# Minibinder designs against an HPF/RaiA family protein

The target is an HPF/RaiA family ribosome-associated protein from Paracoccaceae, possibly a single domain of it.

Target sequence: MRVQINIHGDKDVSPEVQAEIEEMLRDKLERFGDLFTRLEIHIARNEDVHARMDVYRCGIEARAAGKRPIKVHHGARRPDLAAEGAVVKLITATERRVARKRTVSRKGHVL

Starting binder sequence: MREVDARIEPAEDYEPNAVTLTVTRPERRRIEPQINIPPGDGGDRADAERRAEAVVAILRRRA

Here is the predicted structure of the unmutated complex.
Amino acid sequence: MRVQINIHGDKDVSPEVQAEIEEMLRDKLERFGDLFTRLEIHIARNEDVHARMDVYRCGIEARAAGKRPIKVHHGARRPDLAAEGAVVKLITATERRVARKRTVSRKGHVL
Amino acid sequence: MREVDARIEPAEDYEPNAVTLTVTRPERRRIEPQINIPPGDGGDRADAERRAEAVVAILRRRA
């Protein structure tokens, strides 16, 4: 599985924070190695001045062969927290896809 | 050879003066991270390379 991490245009994200984000994503995304062929992760400063507590936003696009991509987003005060929240949402969306696929398979089998 | 290998390459298709850091870990290859790192404000590619090298140093220290 290929993982691309884009941390956009924020000089305030230190090398230490970038390393923590990379390690956290590697550890938490390992479970998806058989489910997706590519993950594309974008972490950027939220440009909406009214986003009081959501200074950063993380988006994840997860691609699997022959399926529509799953896209999730999470806003948080810190870039590592934004990434963590986005991963949690990806886990939830992935579980829902698996459950729906199982349901369709049973329905098709009856027919 | 260190346990963590890194490759830093130009990434101008991402952003001017940016670099791509590819992190390679032996033995557990299910994930191969690629991190696009822009330069700092007003920085050139050498600044982006220095930022990428700082990340590599941290990853090697923690490995």

All structures and effects on binding described here were predicted from modelled interfaces rather than measured.

## Design 1: Pro33 to Val

Pro33, in the binder's third strand, lay against target Glu22. Changing it to Val was predicted to stabilize the complex, and this became the parent sequence. Val33 kept that contact and reached target Ile5, while binder Val23 and Ile31 gained backbone hydrogen bonds with target Arg26. Valine suits a strand better than proline does, which may have helped seat this edge.

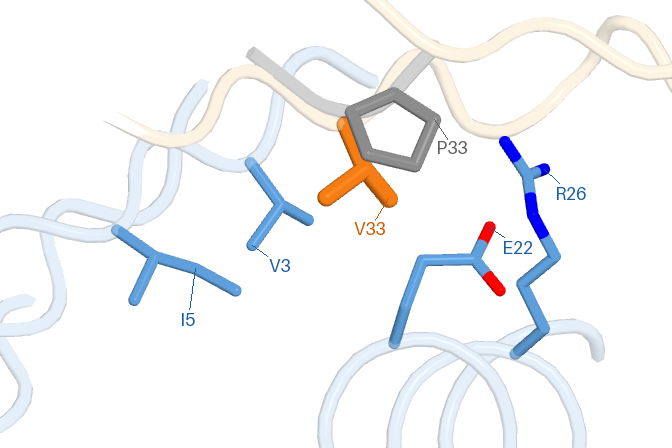
Pro33 to Val near target Ile5, Glu22 and Arg26, with the old side chain gray, the new one orange and target residues blue. Throughout, dashed lines are the polar contacts of just the one model drawn; the discussion ignores those that don't recur across predictions.

## Design 2: Leu59 to His

Leu59, on the binder's helix, rested on target Ala19, Glu22 and Glu23. Histidine came out behind in the prediction. It hydrogen-bonded to Glu22 but left Ala19, suggesting that a polar bond was a poor trade for nonpolar packing.

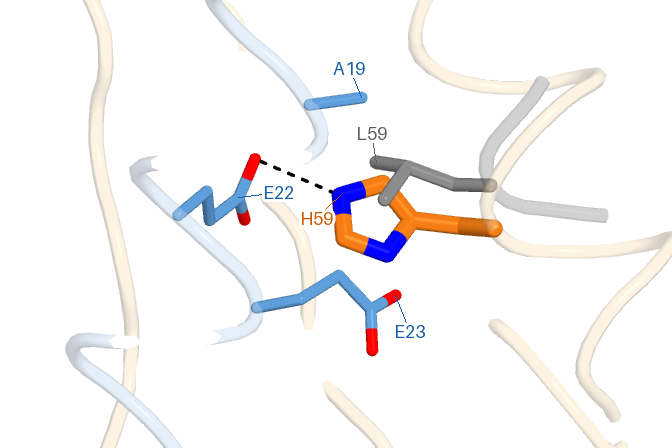
Leu59 to His beside target Ala19, Glu22 and Glu23.

## Design 3: Glu15 to Gly, Thr24 to Arg, Val33 to Tyr, Ile58 to Val

Binder Glu15 had no steady contact, and Thr24 grazed target Arg26. Val33 touched target Ile5 and Glu22, while the helix residue Ile58 covered target Pro15, Glu16 and Ala19. The set was a predicted loss. Tyr33 additionally reached target Leu25, Val58 kept its partners, and neither Gly15 nor Arg24 engaged the target. Binder Leu59 slipped off target Glu23, but no single cause stood out.

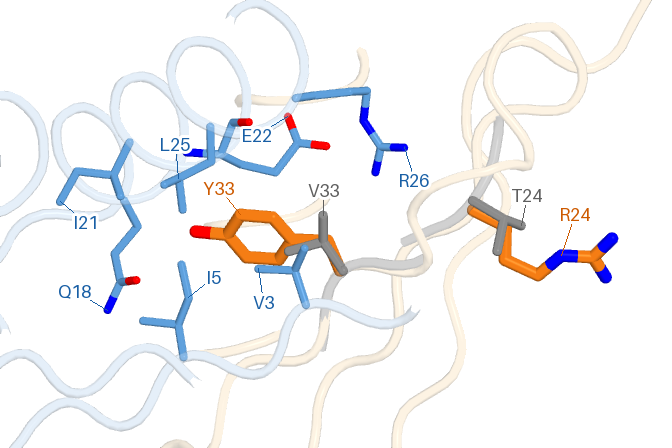
Val33 to Tyr and Thr24 to Arg, with target Ile5, Glu22, Leu25 and Arg26.

## Design 4: Arg25 to Glu, Glu32 to Ile, Ala54 to Glu

In the binder, loop residue Arg25 formed a salt bridge with target Glu22, and helix residue Ala54 touched target Pro15. Glu32 paired its backbone with target Met1 and Val3 and its charge with Arg2. These edits were predicted to impair binding severely, and no reliable pose emerged. New negative charges facing an acidic target helix were a plausible cause, though untested separately.

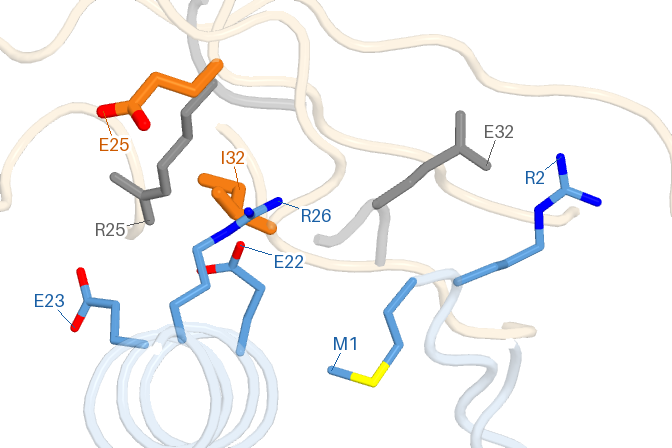
Glu32 to Ile and Arg25 to Glu, overlaid on the parent's pose near target Met1, Arg2, Glu22 and Arg26.

## Design 5: Gln34 to Glu, Val55 to Ile, Ile58 to Phe

Binder Gln34 made backbone hydrogen bonds with target Val3 and Ile5. Val55 sat on target Pro15, Gln18 and Ala19, next to Ile58 on Pro15, Glu16 and Ala19. The prediction put this design behind the parent sequence. Glu34 added a salt bridge to target Arg2 and Ile55 kept its contacts, but Phe58 lost Ala19. The bulkier helix face may have fitted less well.

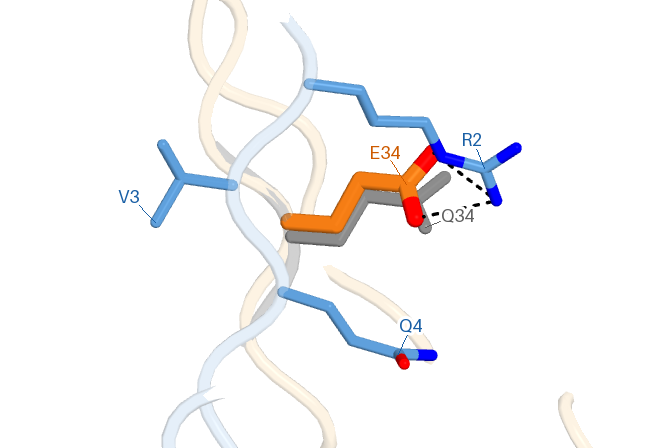
Gln34 to Glu alongside target Arg2, Val3 and Gln4.

## Design 6: Ile37 to Leu, Val55 to Ile, Ile58 to Glu

Ile37, in the binder's third strand, only brushed target Gln18, while Val55 and Ile58 shared target Pro15 and Ala19. The combination was predicted to destabilize the complex. Leu37 remained peripheral, Ile55 lost Ala19, and Glu58 sat close to target Glu16. Repulsion and poorer packing may have outweighed a new salt bridge between binder Asp41 and target Lys11.

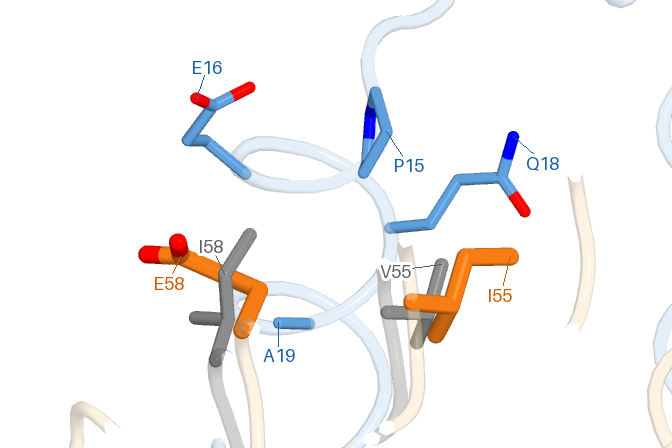
Ile58 to Glu and Val55 to Ile facing target Pro15, Glu16, Gln18 and Ala19.

## Design 7: Leu59 to Trp

Binder Leu59 lay across target Ala19, Glu22 and Glu23. Tryptophan brought a large predicted loss, leaving the binder without a dependable placement. Together with the histidine result, this suggested that rigid rings fitted poorly between the two helices.

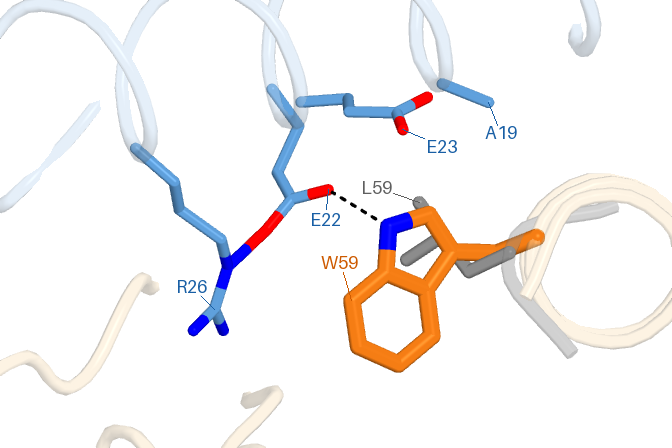
Leu59 to Trp with target Ala19, Glu22, Glu23 and Arg26.

## Design 8: Arg25 to Trp

Besides its salt bridge to target Glu22, binder Arg25 leaned on target Arg26, a like charge. Tryptophan was predicted to impair binding. It still touched Arg26 and hydrogen-bonded to Glu22, so the lost salt bridge apparently mattered more than the relief from repulsion.

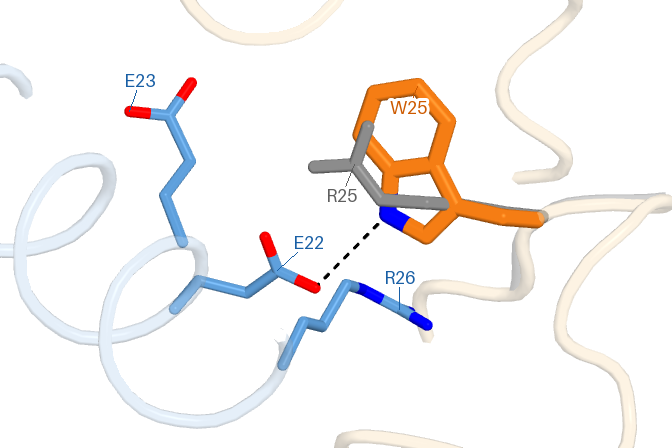
Arg25 to Trp near target Glu22, Glu23 and Arg26.

## Design 9: Ile31 to Leu, Ile37 to Tyr, Gly40 to Arg

Ile31, in the binder's third strand, nestled among target Met1, Arg26, Leu29 and Glu30. Ile37 skimmed target Gln18, and loop residue Gly40 skimmed target Lys11. This design came out ahead in the prediction and became the parent sequence. Leu31 added target Val3, Tyr37 packed against Gln18 and hydrogen-bonded to it, and Arg40 only grazed target Asp10. Binder Arg25 also gained a salt bridge to target Glu23. Fuller contact at both ends of the strand may have helped, though the edits were not separated.

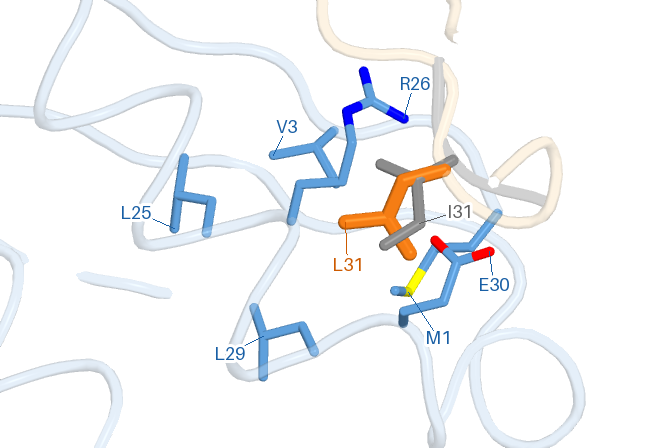
Ile31 to Leu among target Met1, Val3, Leu25, Arg26, Leu29 and Glu30.

## Design 10: Leu31 to Gly

Binder Leu31 filled the largely nonpolar site around target Met1, Val3 and Leu29. Glycine was predicted to destabilize the complex sharply, and no convincing pose remained. Removing the side chain probably emptied that site and loosened the strand.

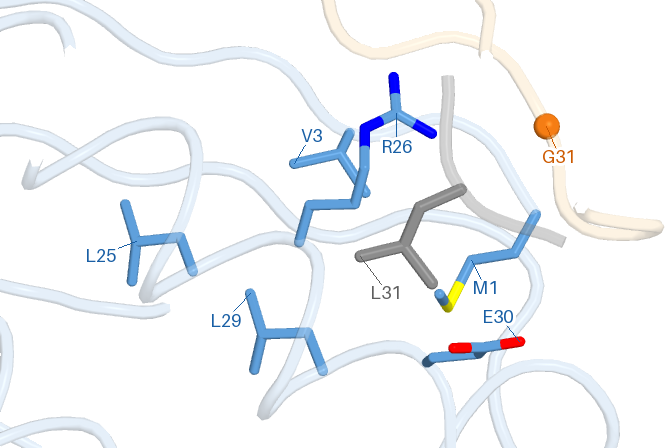
Leu31 to Gly with target Met1, Val3, Arg26 and Leu29.

## Design 11: Arg30 to Gln

The binder's loop residue Arg30 bonded to the backbone of target Met1, lay along Glu30 and Gly33, and formed a salt bridge with Asp34. Glutamine fell far behind in the prediction. It kept only a faint contact with Met1, and binder Leu31 lost target Leu29. Arginine's reach and charge seemed to anchor this end of the interface.

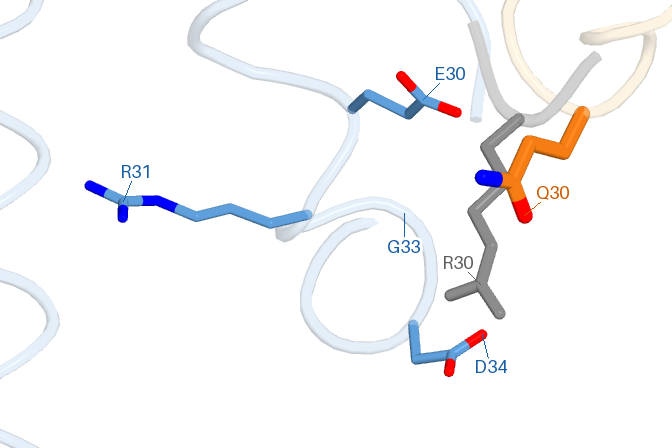
Arg30 to Gln near target Glu30, Arg31, Gly33 and Asp34.

## Design 12: Leu31 to Ile

This edit restored the starting residue where binder Leu31 touched target Met1, Val3, Arg26, Leu29 and Glu30. Predicted binding was essentially unchanged, and the parent sequence kept Leu. Ile31 packed less against Val3 and Arg26 but retained its backbone hydrogen bond with Arg26. Either side chain appeared adequate, so the gain in Design 9 more likely came from the other edits.

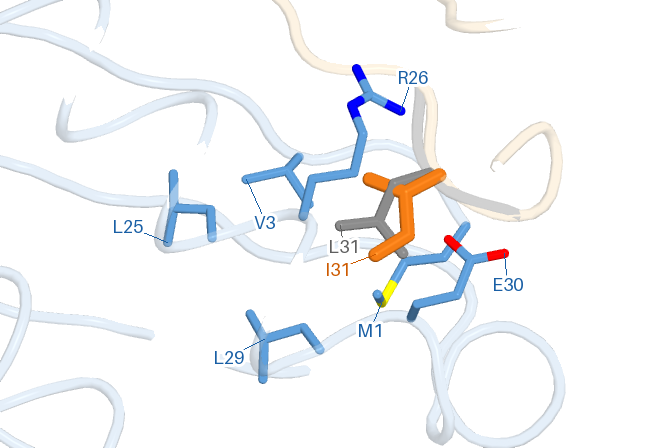
Leu31 to Ile amid target Met1, Val3, Arg26, Leu29 and Glu30.

## Design 13: Glu32 to Asp, Arg51 to Gln, Arg62 to His

Each original binder residue made salt bridges: Glu32 with target Arg2, and the helix residues Arg51 with target Asp10 and Arg62 with target Glu20 and Glu23. The result was a predicted loss. Asp32 kept only its backbone pairing, Gln51 made no steady contact, and His62 hydrogen-bonded to Glu23. The vanished charge pairs were a likely cause, with their individual shares unknown.

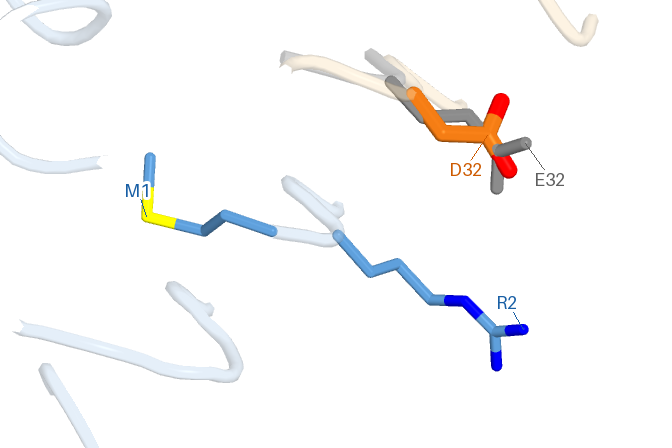
Glu32 to Asp beside target Met1 and Arg2.

## Design 14: Arg51 to Phe

Binder Arg51 paired with target Asp10. Phenylalanine alone was predicted to impair binding greatly, and the complex could not be modelled with confidence. It removed the charge pair, as glutamine had, and its rigid ring may also have fitted badly at this polar site.

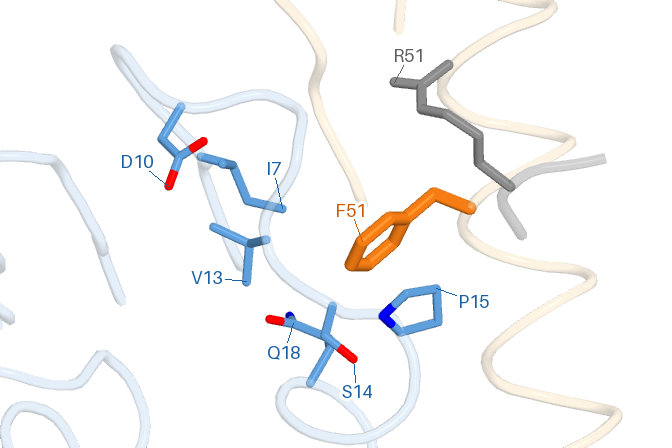
Arg51 to Phe with target Ile7, Asp10, Val13, Pro15 and Gln18.

## Design 15: Arg28 to Ser

Arg28, in a binder loop, formed a salt bridge with target Asp27, and packed against target Arg26 with a backbone hydrogen bond. Serine was predicted to improve binding and joined the parent sequence. It gave up Asp27 but added hydrogen bonds to target Arg26 and Glu30. A small, neutral hydroxyl probably suited the spot beside Arg26 better than another positive charge.

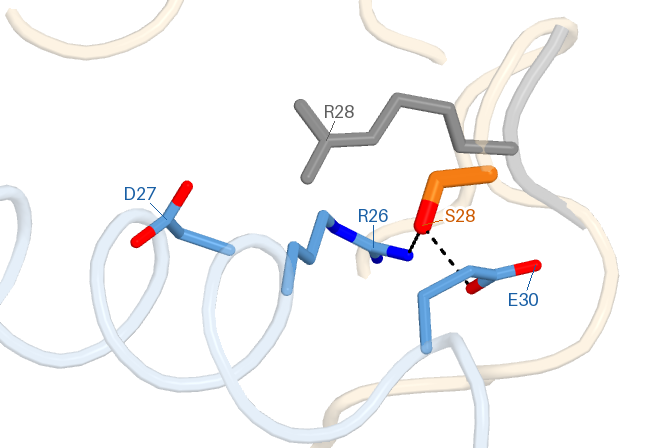
Arg28 to Ser near target Arg26, Asp27 and Glu30.

## Design 16: Ile58 to Val

Binder Ile58 covered target Pro15, Glu16 and Ala19. Valine made no real difference in the prediction and was not kept. It touched the same residues, so a slightly smaller aliphatic group seemed sufficient. That pointed to the other edits as the source of the loss in Design 3.

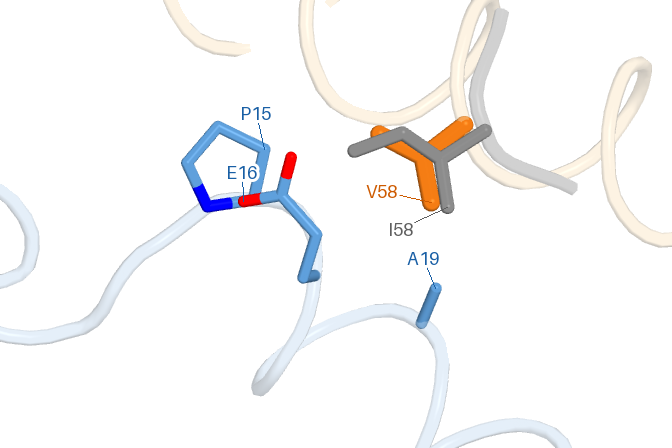
Ile58 to Val against target Pro15, Glu16 and Ala19.

## Design 17: Asp5 to Arg, Glu32 to Ile, Gln34 to Glu, Asn36 to Tyr

Asp5, in the binder's first strand, had no steady contact. Binder Glu32, Gln34 and Asn36 paired backbones with the target's strand, and their side chains met target Arg2, Gln4 and Asn6, respectively. The edits gave a predicted gain and were all carried into the parent sequence.

Backbone pairing survived, and Glu34 took over the salt bridge to Arg2. The hydrogen bonds to Gln4 and Asn6 disappeared, and binder Arg5 stayed clear of the target. These contacts did not explain the gain, although Ile and Tyr both favor strands. Ile32 and Glu34 had each appeared in a losing design, which showed the risk of judging an edit by its group.

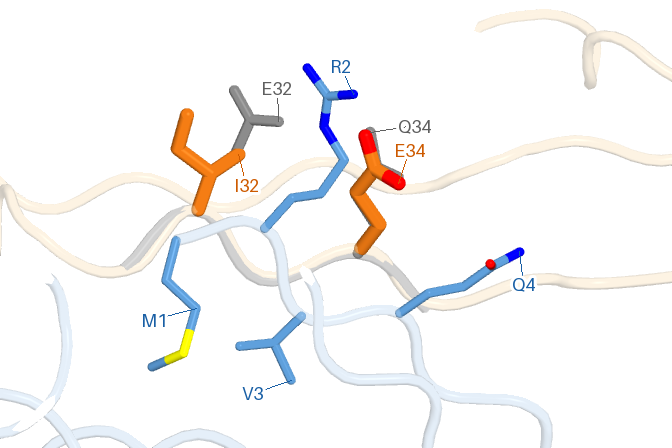
Gln34 to Glu and Glu32 to Ile along target Met1, Arg2, Val3 and Gln4.

## Design 18: Arg30 to Asn, Ile35 to Thr, Ala54 to Phe, Val55 to Tyr

Binder Arg30 held target Asp34, and Ile35 packed on target Ile5. Ala54 and Val55 sat against target Pro15, with Val55 also touching Gln18. The prediction showed a steep loss and no trustworthy pose. Given Design 11, removing Arg30 might have been enough, but the aromatic rings could also have crowded Pro15.

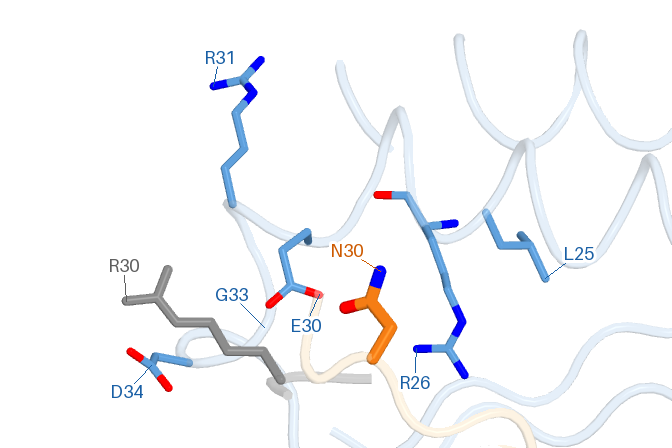
Arg30 to Asn, overlaid on the parent's pose near target Glu30, Arg31, Gly33 and Asp34.

## Design 19: Leu31 to Tyr

Binder Leu31 now touched target Leu25 as well as Met1, Val3, Arg26, Leu29 and Glu30. Tyrosine was predicted to destabilize the complex badly, with no well-defined binding mode. Its polar-tipped ring was probably too large for a site that accepted Leu or Ile.

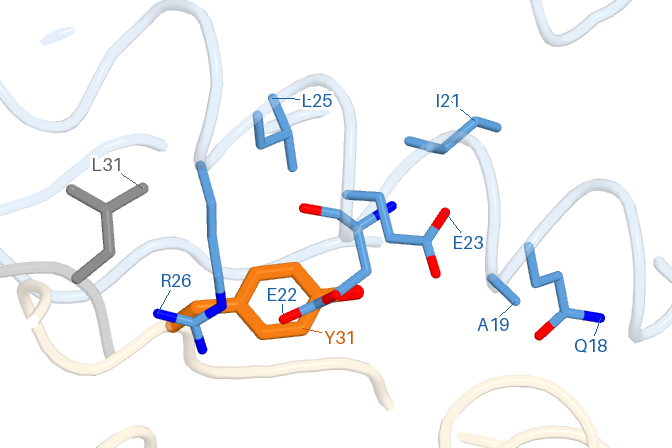
Leu31 to Tyr, overlaid on the parent's pose with target Glu22, Glu23, Leu25 and Arg26.

## The best design and what the target favors

Design 17 was the best overall and came out far ahead of the start in the prediction, with a confidently modelled interface. It carried the edits from Designs 1, 9, 15 and 17.

Final binder sequence: MREVRARIEPAEDYEPNAVTLTVTRPESRRLIVEIYYPPRDGGDRADAERRAEAVVAILRRRA

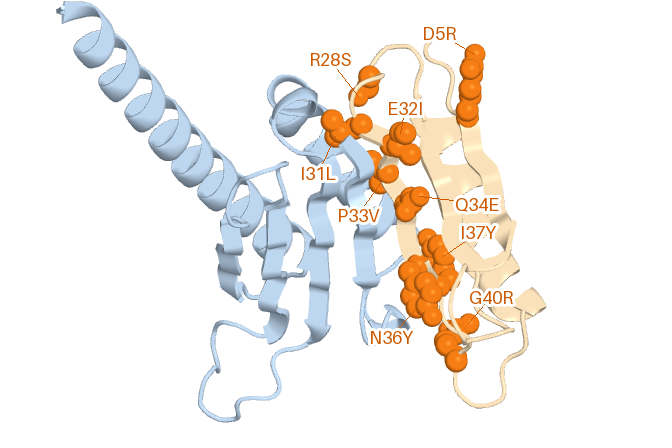
The final complex, with the target pale blue, the binder pale orange and side chains that differ from the start as orange spheres.

The predictions favored a binder strand, at positions 32 to 36, paired with the backbone of target Met1, Val3 and Ile5. They called for Leu or Ile at binder position 31, where both Gly and Tyr caused large losses, and preferred Val to Pro at 33. Tyr37 against target Gln18 and Glu34 against target Arg2 belonged to favorable combinations but were never tested alone.

On the binder's helix, the models favored compact nonpolar side chains facing target Pro15 and Ala19: Ala54, Val55, Ile or Val at 58, and Leu59. Every design that put a ring or an acid at these positions fell behind, although only position 59 was tested that way singly.

Around this core, the predictions favored binder arginines opposite target acids, most clearly Arg30 with Asp34 and Arg51 with Asp10, followed by Arg25 with Glu22. Evidence for Arg62 with Glu23 was less direct. At binder position 28, beside target Arg26, Ser was preferred to Arg. The edits to avoid were those that removed the anchoring arginines, emptied or overfilled position 31, or crowded the contact between the helices.